User: What surface of the target, a STAS/SEC14 domain-containing protein, does this nanobody cover?

Target sequence: MKFFREAEPDIFVATGQLITEQDGQDWVAEYDRLLARDRPMVVIAHAEDRPQPPAGKPMILWMKAHKADLGRLVKQTIYVVVDATERAEMERALPGRAKASPYPMALAASEAEAIAAARRNL

Starting nanobody: EVQLVESGGGLVQPGGSLRLSCAASGFTFSDYDMSWVRQAPGKGLEWIGRISSGGSTAYNPSLKSLVTISRDNSKNTLYLQMNSLRAEDTATYYCARLGILPGDELYWGQGTTVTVSS

Predicted complex (target, then binder):
């Protein structure tokens, strides 16, 4: 997969730049394959890979269309934010953002921390 | 309601410079990353760059030397400075509010048109 790797059973890490519309479409197709497994999972994403508008458009449409499956199968999405200042800013915004989210959300300072947290939520 | 209004477009000669503005309202501007994108006639959307809430920037590598993104949080305004303009830079330019997390709603302005022609 271009955007997802299985770091441990049912723990997926999303990485890679999301710049073009095709990037967003490829991401959606890969996430669809993860949902098709029909198994509880945790997704880890990196703040540095947040989608730009051309990629974000197909991703938002897809997430809206799949809210029920995302809520049922994705036990948590953990967002890695290495920069402490940026992480503090996102922590303040998180409660409001989480209301619109189909899944529980959390932040982590590193991928290793995110994986450890993911184990606890499976 | 979230509103983004671009301005500053117009006709400019090759080699010229132009500064676009984006006036934001209906949200806490200083909390959000912002982006510029453009669409040339008959083409798809092209990402220009982004600026974080804290002011750090990233650019499309093909445009990096020609553009500068800045923001003035006290005026709720996003800027795009473009230099050394070429005919291929003719496009409608849009500002966008980026989500804080993946899957956040995207908001776009109506666009401002830049025409580079001698």
């Amino acid at each position: 997969m271009k955007f997802f790797r299985e770091a441990e059973p049912d723990i997926f890490v999303a990485t890679g730049q999301l710049i073009t519309e095709q990037d967003g479409q490829d991401w959606v197709a890969e996430y669809d394959r993860l949902l098709a497994r029909d198994r509880p999972m945790v997704v880890i994403a990196h703040a540095e890979d947040r989608p730009q508008p051309p990629a974000g458009k197909p991703m938002i449409l897809w997430m809206k269309a799949h809210k029920a499956d995302l809520g049922r199968l994705v036990k948590q999405t953990i967002y890695v934010v290495v920069d402490a200042t940026e992480r503090a800013e996102m922590e303040r915004a998180l409660p409001g953002r989480a209301k619109a989210s189909p899944y529980p959300m959390a932040l982590a300072a590193s991928e290793a921390e995110a994986i450890a947290a993911a184990r606890r939520n499976l | 309601e979230v509103q983004l209004v671009e301005s500053g477009g117009g006709l400019v000669q090759p080699g010229g410079s132009l500064r676009l503005s984006c006036a934001a309202s209906g949200f806490t501007f200083s909390d959000y990353d912002m982006s510029w994108v453009r669409q040339a006639p008959g083409k798809g959307l092209e990402w220009i760059g982004r600026i974080s809430s804290g002011g750090s920037t990233a650019y499309n590598p093909s445009l990096k030397s020609l553009v500068t993104i800045s923001r003035d949080n006290s005026k709720n305004t996003l800027y795009l400075q473009m230099n050394s303009l070429r005919a291929e830079d003719t496009a409608t330019y849009y500002c966008a509010r980026l989500g804080i997390l993946p899957g956040d709603e995207l908001y776009w302005g109506q666009g401002t048109t830049v025409t580079v022609s001698s």

Model: The modelled site spans helices, loops and a little strand surface, mixing hydrophobic side chains with charged ones. The starting design has no reliable pose on it. All structures and binding outcomes here come from computation, not measurement. Residues are numbered sequentially along each chain, not by an antibody scheme.

User: What does mutating the binder's Leu101 to Val do?

Model: Predicted binding is unchanged. This shortens a hydrophobic side chain in CDR3, the third binding loop, but the pose stays uncertain and the starting design is retained.

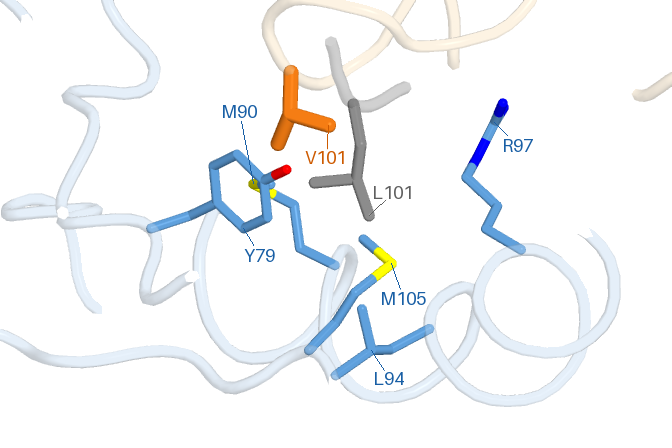
Leu101 to Val, with the old side chain in gray, the new one in orange and target residues, including Tyr79 and Leu94, in blue. Throughout, dashed lines are the polar contacts of just the one model drawn; the description keeps to bonds found in a majority of the models.

User: And the binder's Glu105 to Asp?

Model: The mutation is predicted to be tolerated, without benefit. CDR3 keeps its negative charge on a shorter side chain, and still no dependable pose emerges.

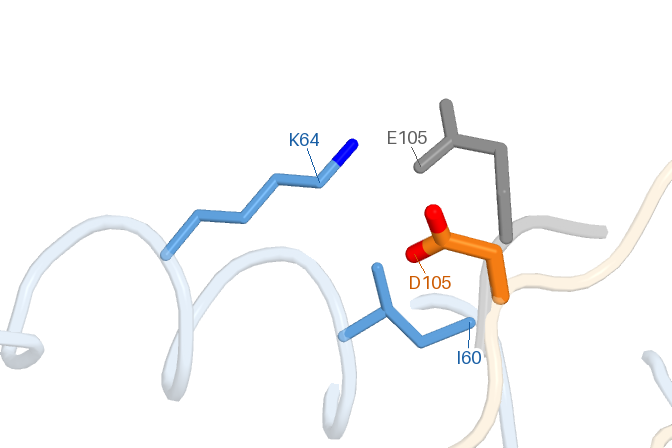
Glu105 to Asp, with target Ile60 and Lys64.

User: What about Gly99 to Gln in the same loop?

Model: The modelled interaction stays about the same. A polar side chain replaces flexible glycine without settling where the nanobody sits.

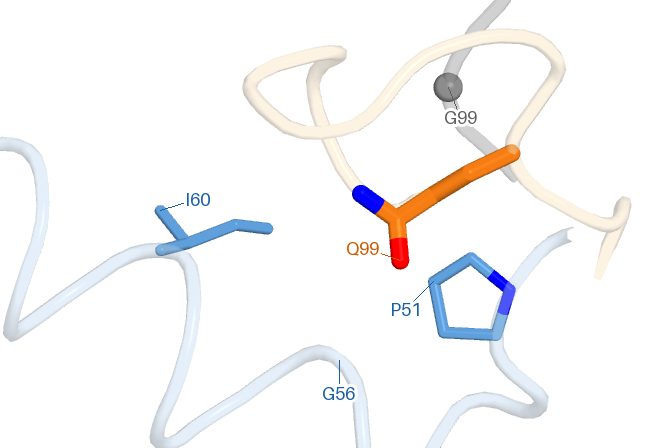
Gly99 to Gln, with target Pro51, Gly56 and Ile60.

User: How does changing its neighbour Leu98 to Asn fare?

Model: Predicted binding holds level. Whether this CDR3 residue is hydrophobic or polar, the placement is too uncertain to assign contacts.

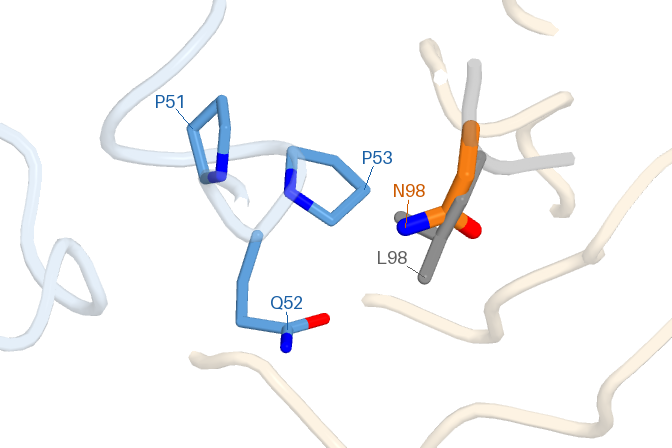
Leu98 to Asn, with target Pro51, Gln52 and Pro53.

User: What follows from the binder's Asp104 to Ser?

Model: It is predicted to be neutral. Removing this negative charge from CDR3 leaves the pose unresolved.

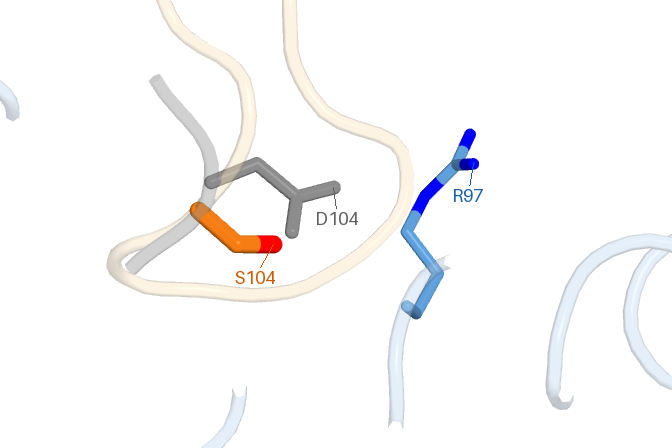
Asp104 to Ser, with target Arg97.

User: And Asp104 to Gln instead?

Model: Again, predicted binding is unchanged. A longer uncharged side chain gives no trustworthy pose either, so the starting sequence remains the best design so far.

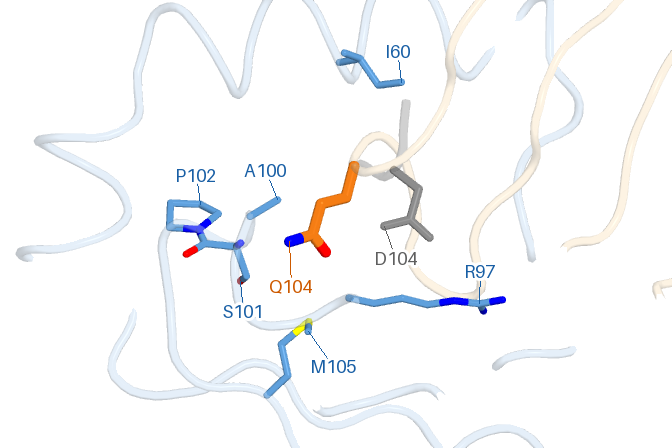
Asp104 to Gln, with target Arg97, Ser101 and Pro102.

User: What happens with Ser35 to Met in CDR1?

Model: Predicted binding is reduced, so serine stays. Methionine is bulkier and lacks the hydroxyl, but neither design is placed reliably enough for contacts to explain the loss.

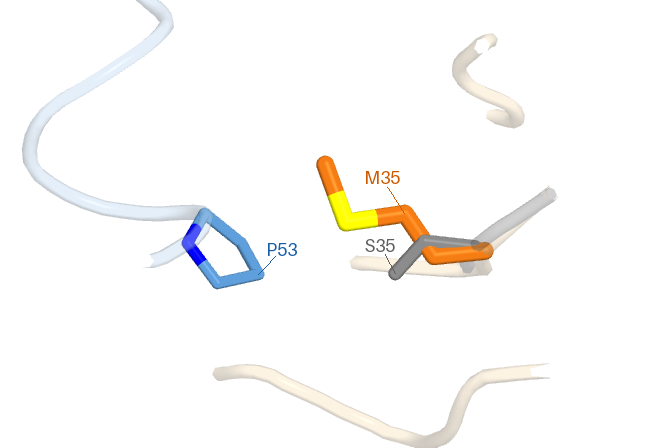
Ser35 to Met, with target Pro53 and the old binder overlaid on the new pose.

User: And Asp33 to Trp, also in CDR1?

Model: The modelled interaction gets far stronger, making this the best design so far. A credible pose now appears, with the tryptophan against target Arg50. Its broad aromatic ring may provide an anchor that the small aspartate cannot.

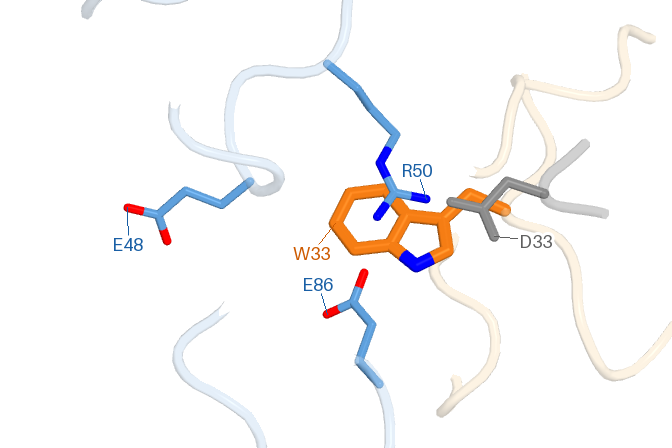
Asp33 to Trp, with target Glu48, Arg50 and Glu86.

User: What does Leu106 to Tyr do in CDR3?

Model: Predicted binding is unchanged, and leucine is kept. Leucine rests on target Pro53 and Ile60. Tyrosine keeps both, adds target Gln52 and Gly56, and hydrogen-bonds to the backbone of Pro51. However, binder Leu98 loses its contact with target Gln52, which may offset the gains.

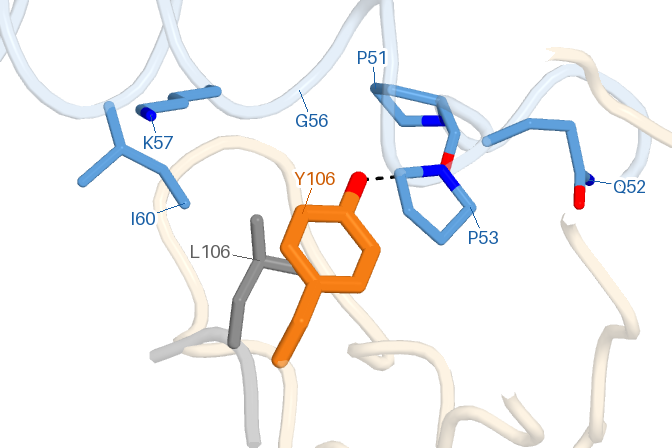
Leu106 to Tyr, with target Pro51, Gln52, Pro53 and Ile60.

User: How about the binder's Ile100 to Met?

Model: This CDR3 mutation is predicted to be advantageous and is carried forward. Isoleucine contacts target Met90 and Arg97, whereas methionine lies against Met90 and Ala93. Its flexible, unbranched chain may follow that helix more comfortably.

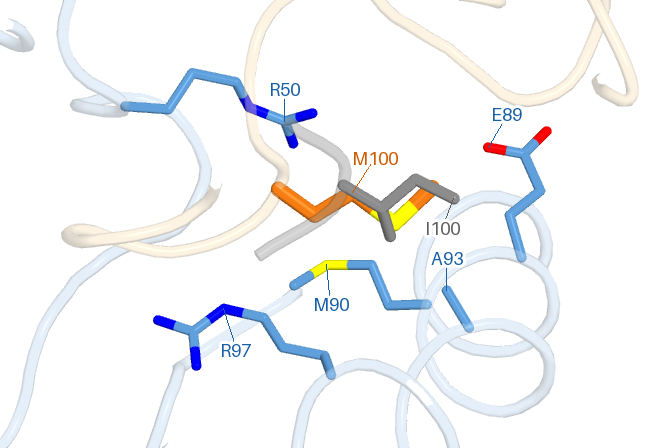
Ile100 to Met, with target Met90, Ala93 and Arg97.

User: And the binder's Pro102 to Leu?

Model: Predicted binding is greatly improved, giving a new best design so far. Proline at this CDR3 position contacts only target Tyr79. Leucine also reaches target Trp27 and Met63, and its backbone hydrogen-bonds to Tyr79. Replacing proline frees a backbone NH and lets the loop adjust, which plausibly helps it settle into this hydrophobic patch. The gain comes despite binder Val37 losing contact with target Pro54, and binder Leu98 with target Arg50.

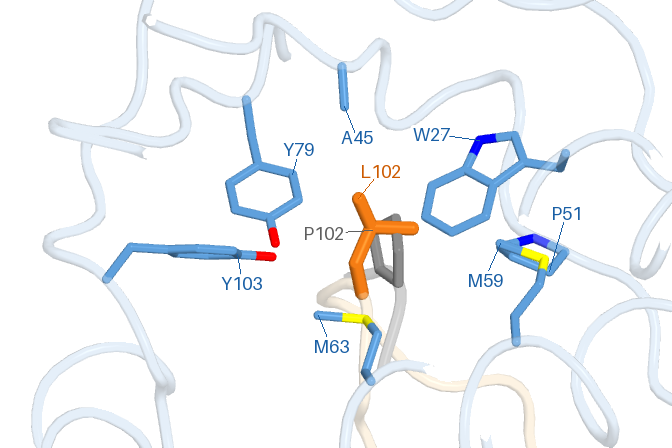
Pro102 to Leu, with target Trp27, Met63 and Tyr79.

User: What about Leu101 to Phe next door?

Model: The modelled interaction gets stronger, and the mutation is kept. Phenylalanine retains leucine's contacts with target Tyr79, Leu94, Arg97 and Met105 and adds Met90 and Ala93, suggesting that the ring fills this largely hydrophobic surface better. Target Arg97 also gains a hydrogen bond from the backbone of binder Leu102 and is no longer close to the like charge of the binder's own Arg97.

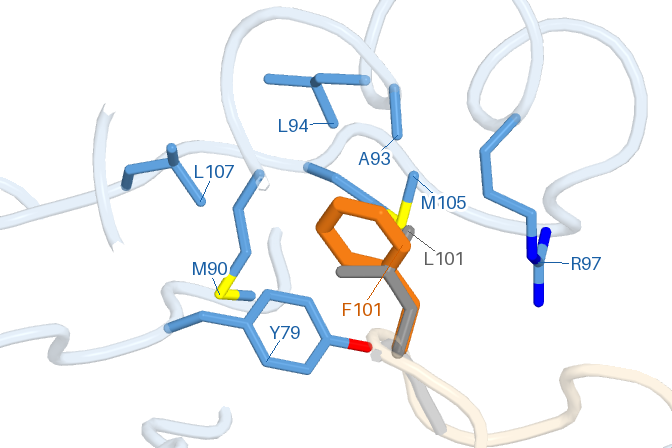
Leu101 to Phe, with target Tyr79, Met90, Ala93 and Leu94.

User: How does the binder's Leu106 to Asp turn out?

Model: It is predicted to be tolerated, but is not adopted. Leucine sits against target Pro53, while aspartate only grazes that area. Binder Leu98 and Trp108 lose their respective contacts with target Gln52 and Lys57. Perhaps in compensation, binder Trp33 hydrogen-bonds to target Glu86, and binder Leu102 meets target Pro51.

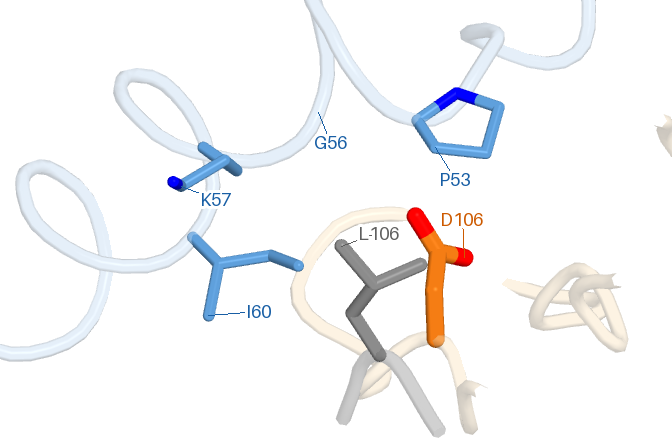
Leu106 to Asp, with target Pro53, Gly56 and Ile60.

User: What does Asp31 to Ser do in CDR1?

Model: Predicted binding stays level, so aspartate remains. It forms a salt bridge with target Arg92 but also lies against negatively charged Glu89. Serine merely brushes Glu89, so losing both attraction and repulsion may even out. Elsewhere, binder Trp33 gains a hydrogen bond to target Glu86, and binder Phe101 loses touch with target Ala93.

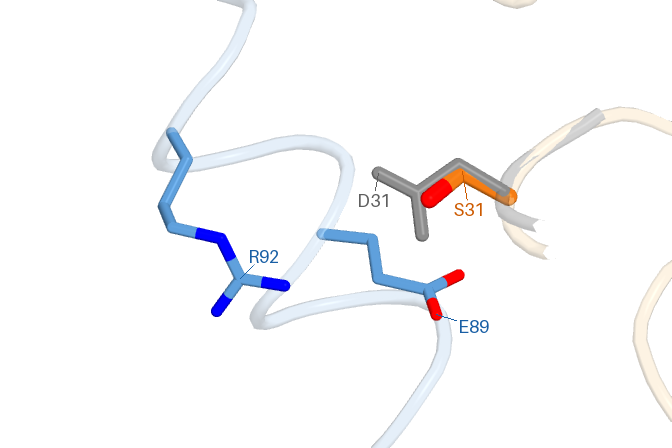
Asp31 to Ser, with target Glu89 and Arg92.

User: And Gly103 to Asp in CDR3?

Model: The modelled interaction is about as strong as before, and glycine stays. Glycine hardly meets the target, whereas aspartate contacts target Met63, Ser101 and Pro102 and hydrogen-bonds to Ser101. Other packing shifts too, and binder Leu102 loses its backbone hydrogen bond to target Arg97. That loss, or the cost of partly burying a charge, may cancel the additions.

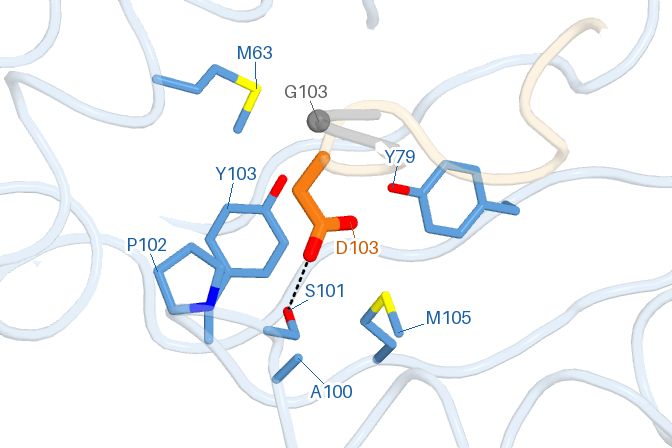
Gly103 to Asp, with target Met63, Ser101 and Pro102.

User: What about the binder's Leu102 to Thr?

Model: Predicted binding is unchanged, and leucine is retained. Threonine keeps the contacts with target Trp27, Met63 and Tyr79 and the backbone hydrogen bonds. It adds a hydrogen bond to Tyr79, as binder Trp33 does to target Glu86. This suggests that the earlier gain owes more to replacing proline than to leucine specifically.

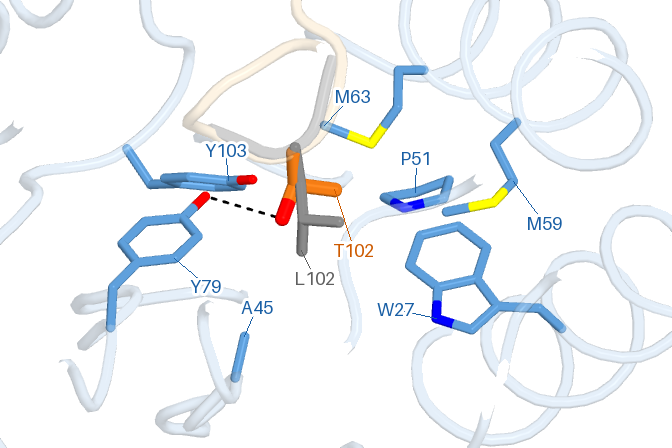
Leu102 to Thr, with target Trp27, Met63 and Tyr79.

User: How does Leu106 to Tyr fare in the current binder?

Model: This trial also leaves predicted binding unchanged, so leucine stays. Tyrosine again spreads beyond target Pro53 and hydrogen-bonds to the backbone of Pro51. Binder Leu98 and Trp108 lose their contacts with target Gln52 and Lys57, so the larger ring seems only to redistribute the packing.

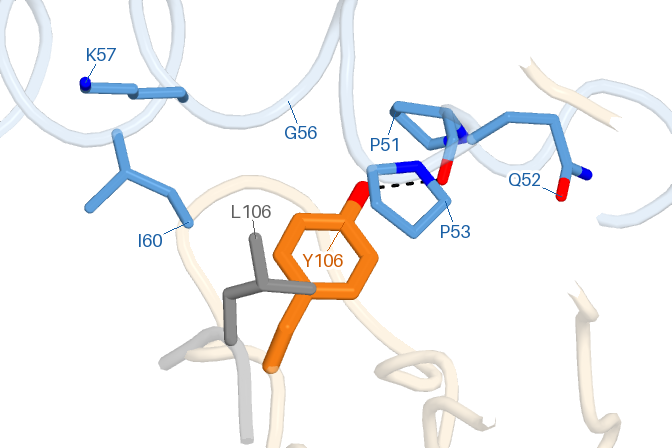
Leu106 to Tyr, with target Pro51, Gln52, Pro53 and Lys57.

User: And the binder's Asp104 to Glu?

Model: The mutation is predicted to be neutral and is not kept. Either acid forms a salt bridge with target Arg97, so length appears to matter little. That arginine gains a hydrogen bond with binder Tyr32, but loses the one from binder Leu102 and comes close to the binder's positively charged Arg97.

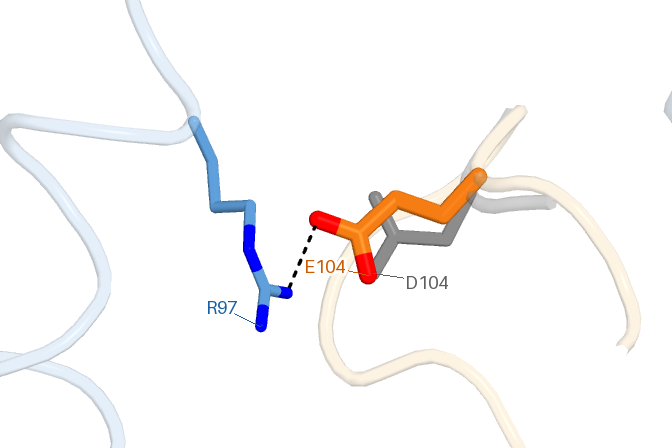
Asp104 to Glu, with target Arg97.

User: Which design is best overall?

Model: It combines Asp33 to Trp, Ile100 to Met, Pro102 to Leu and Leu101 to Phe. Its predicted binding is greatly improved over the start, and its interface is modelled with confidence.

Final sequence: EVQLVESGGGLVQPGGSLRLSCAASGFTFSDYWMSWVRQAPGKGLEWIGRISSGGSTAYNPSLKSLVTISRDNSKNTLYLQMNSLRAEDTATYYCARLGMFLGDELYWGQGTTVTVSS

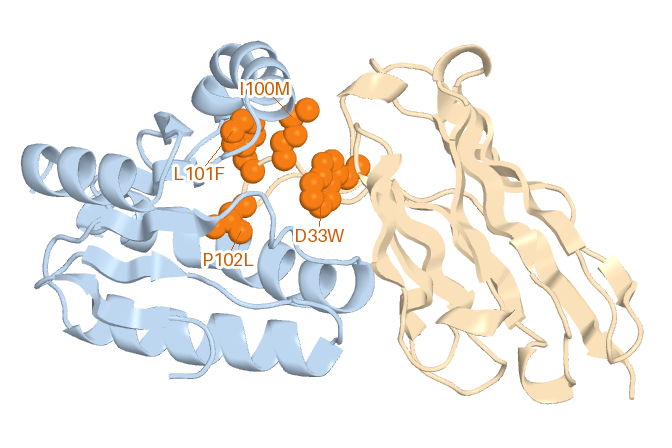
The whole final complex, with the target in pale blue, the binder in pale orange and side chains that differ from the start as orange spheres.

User: So what does this target want from a binder?

Model: The predictions favor tryptophan at binder position 33, against target Glu48, Arg50 and Glu86, together with a hydrophobic stretch of CDR3. There they favor flexible methionine at 100 beside target Met90, an aromatic ring at 101 against target Tyr79, Leu94 and Met105, and leucine or threonine at 102, reaching target Trp27 and Met63 with a backbone free to hydrogen-bond.

Around this core, binder Asp31, Asp104 and Glu105 pair with target Arg92, Arg97 and Lys64 respectively, although the charge at 31 appears dispensable. Binder Ser35, Leu98 and framework residues including Trp47 and Trp108 cover the target's Gln52 and Pro53.

The predictions argue against proline at binder position 102 and, on evidence from the uncertain starting pose only, methionine at 35. Extra contacts at 103 or 106 bring no predicted benefit, possibly because they come at the expense of contacts elsewhere.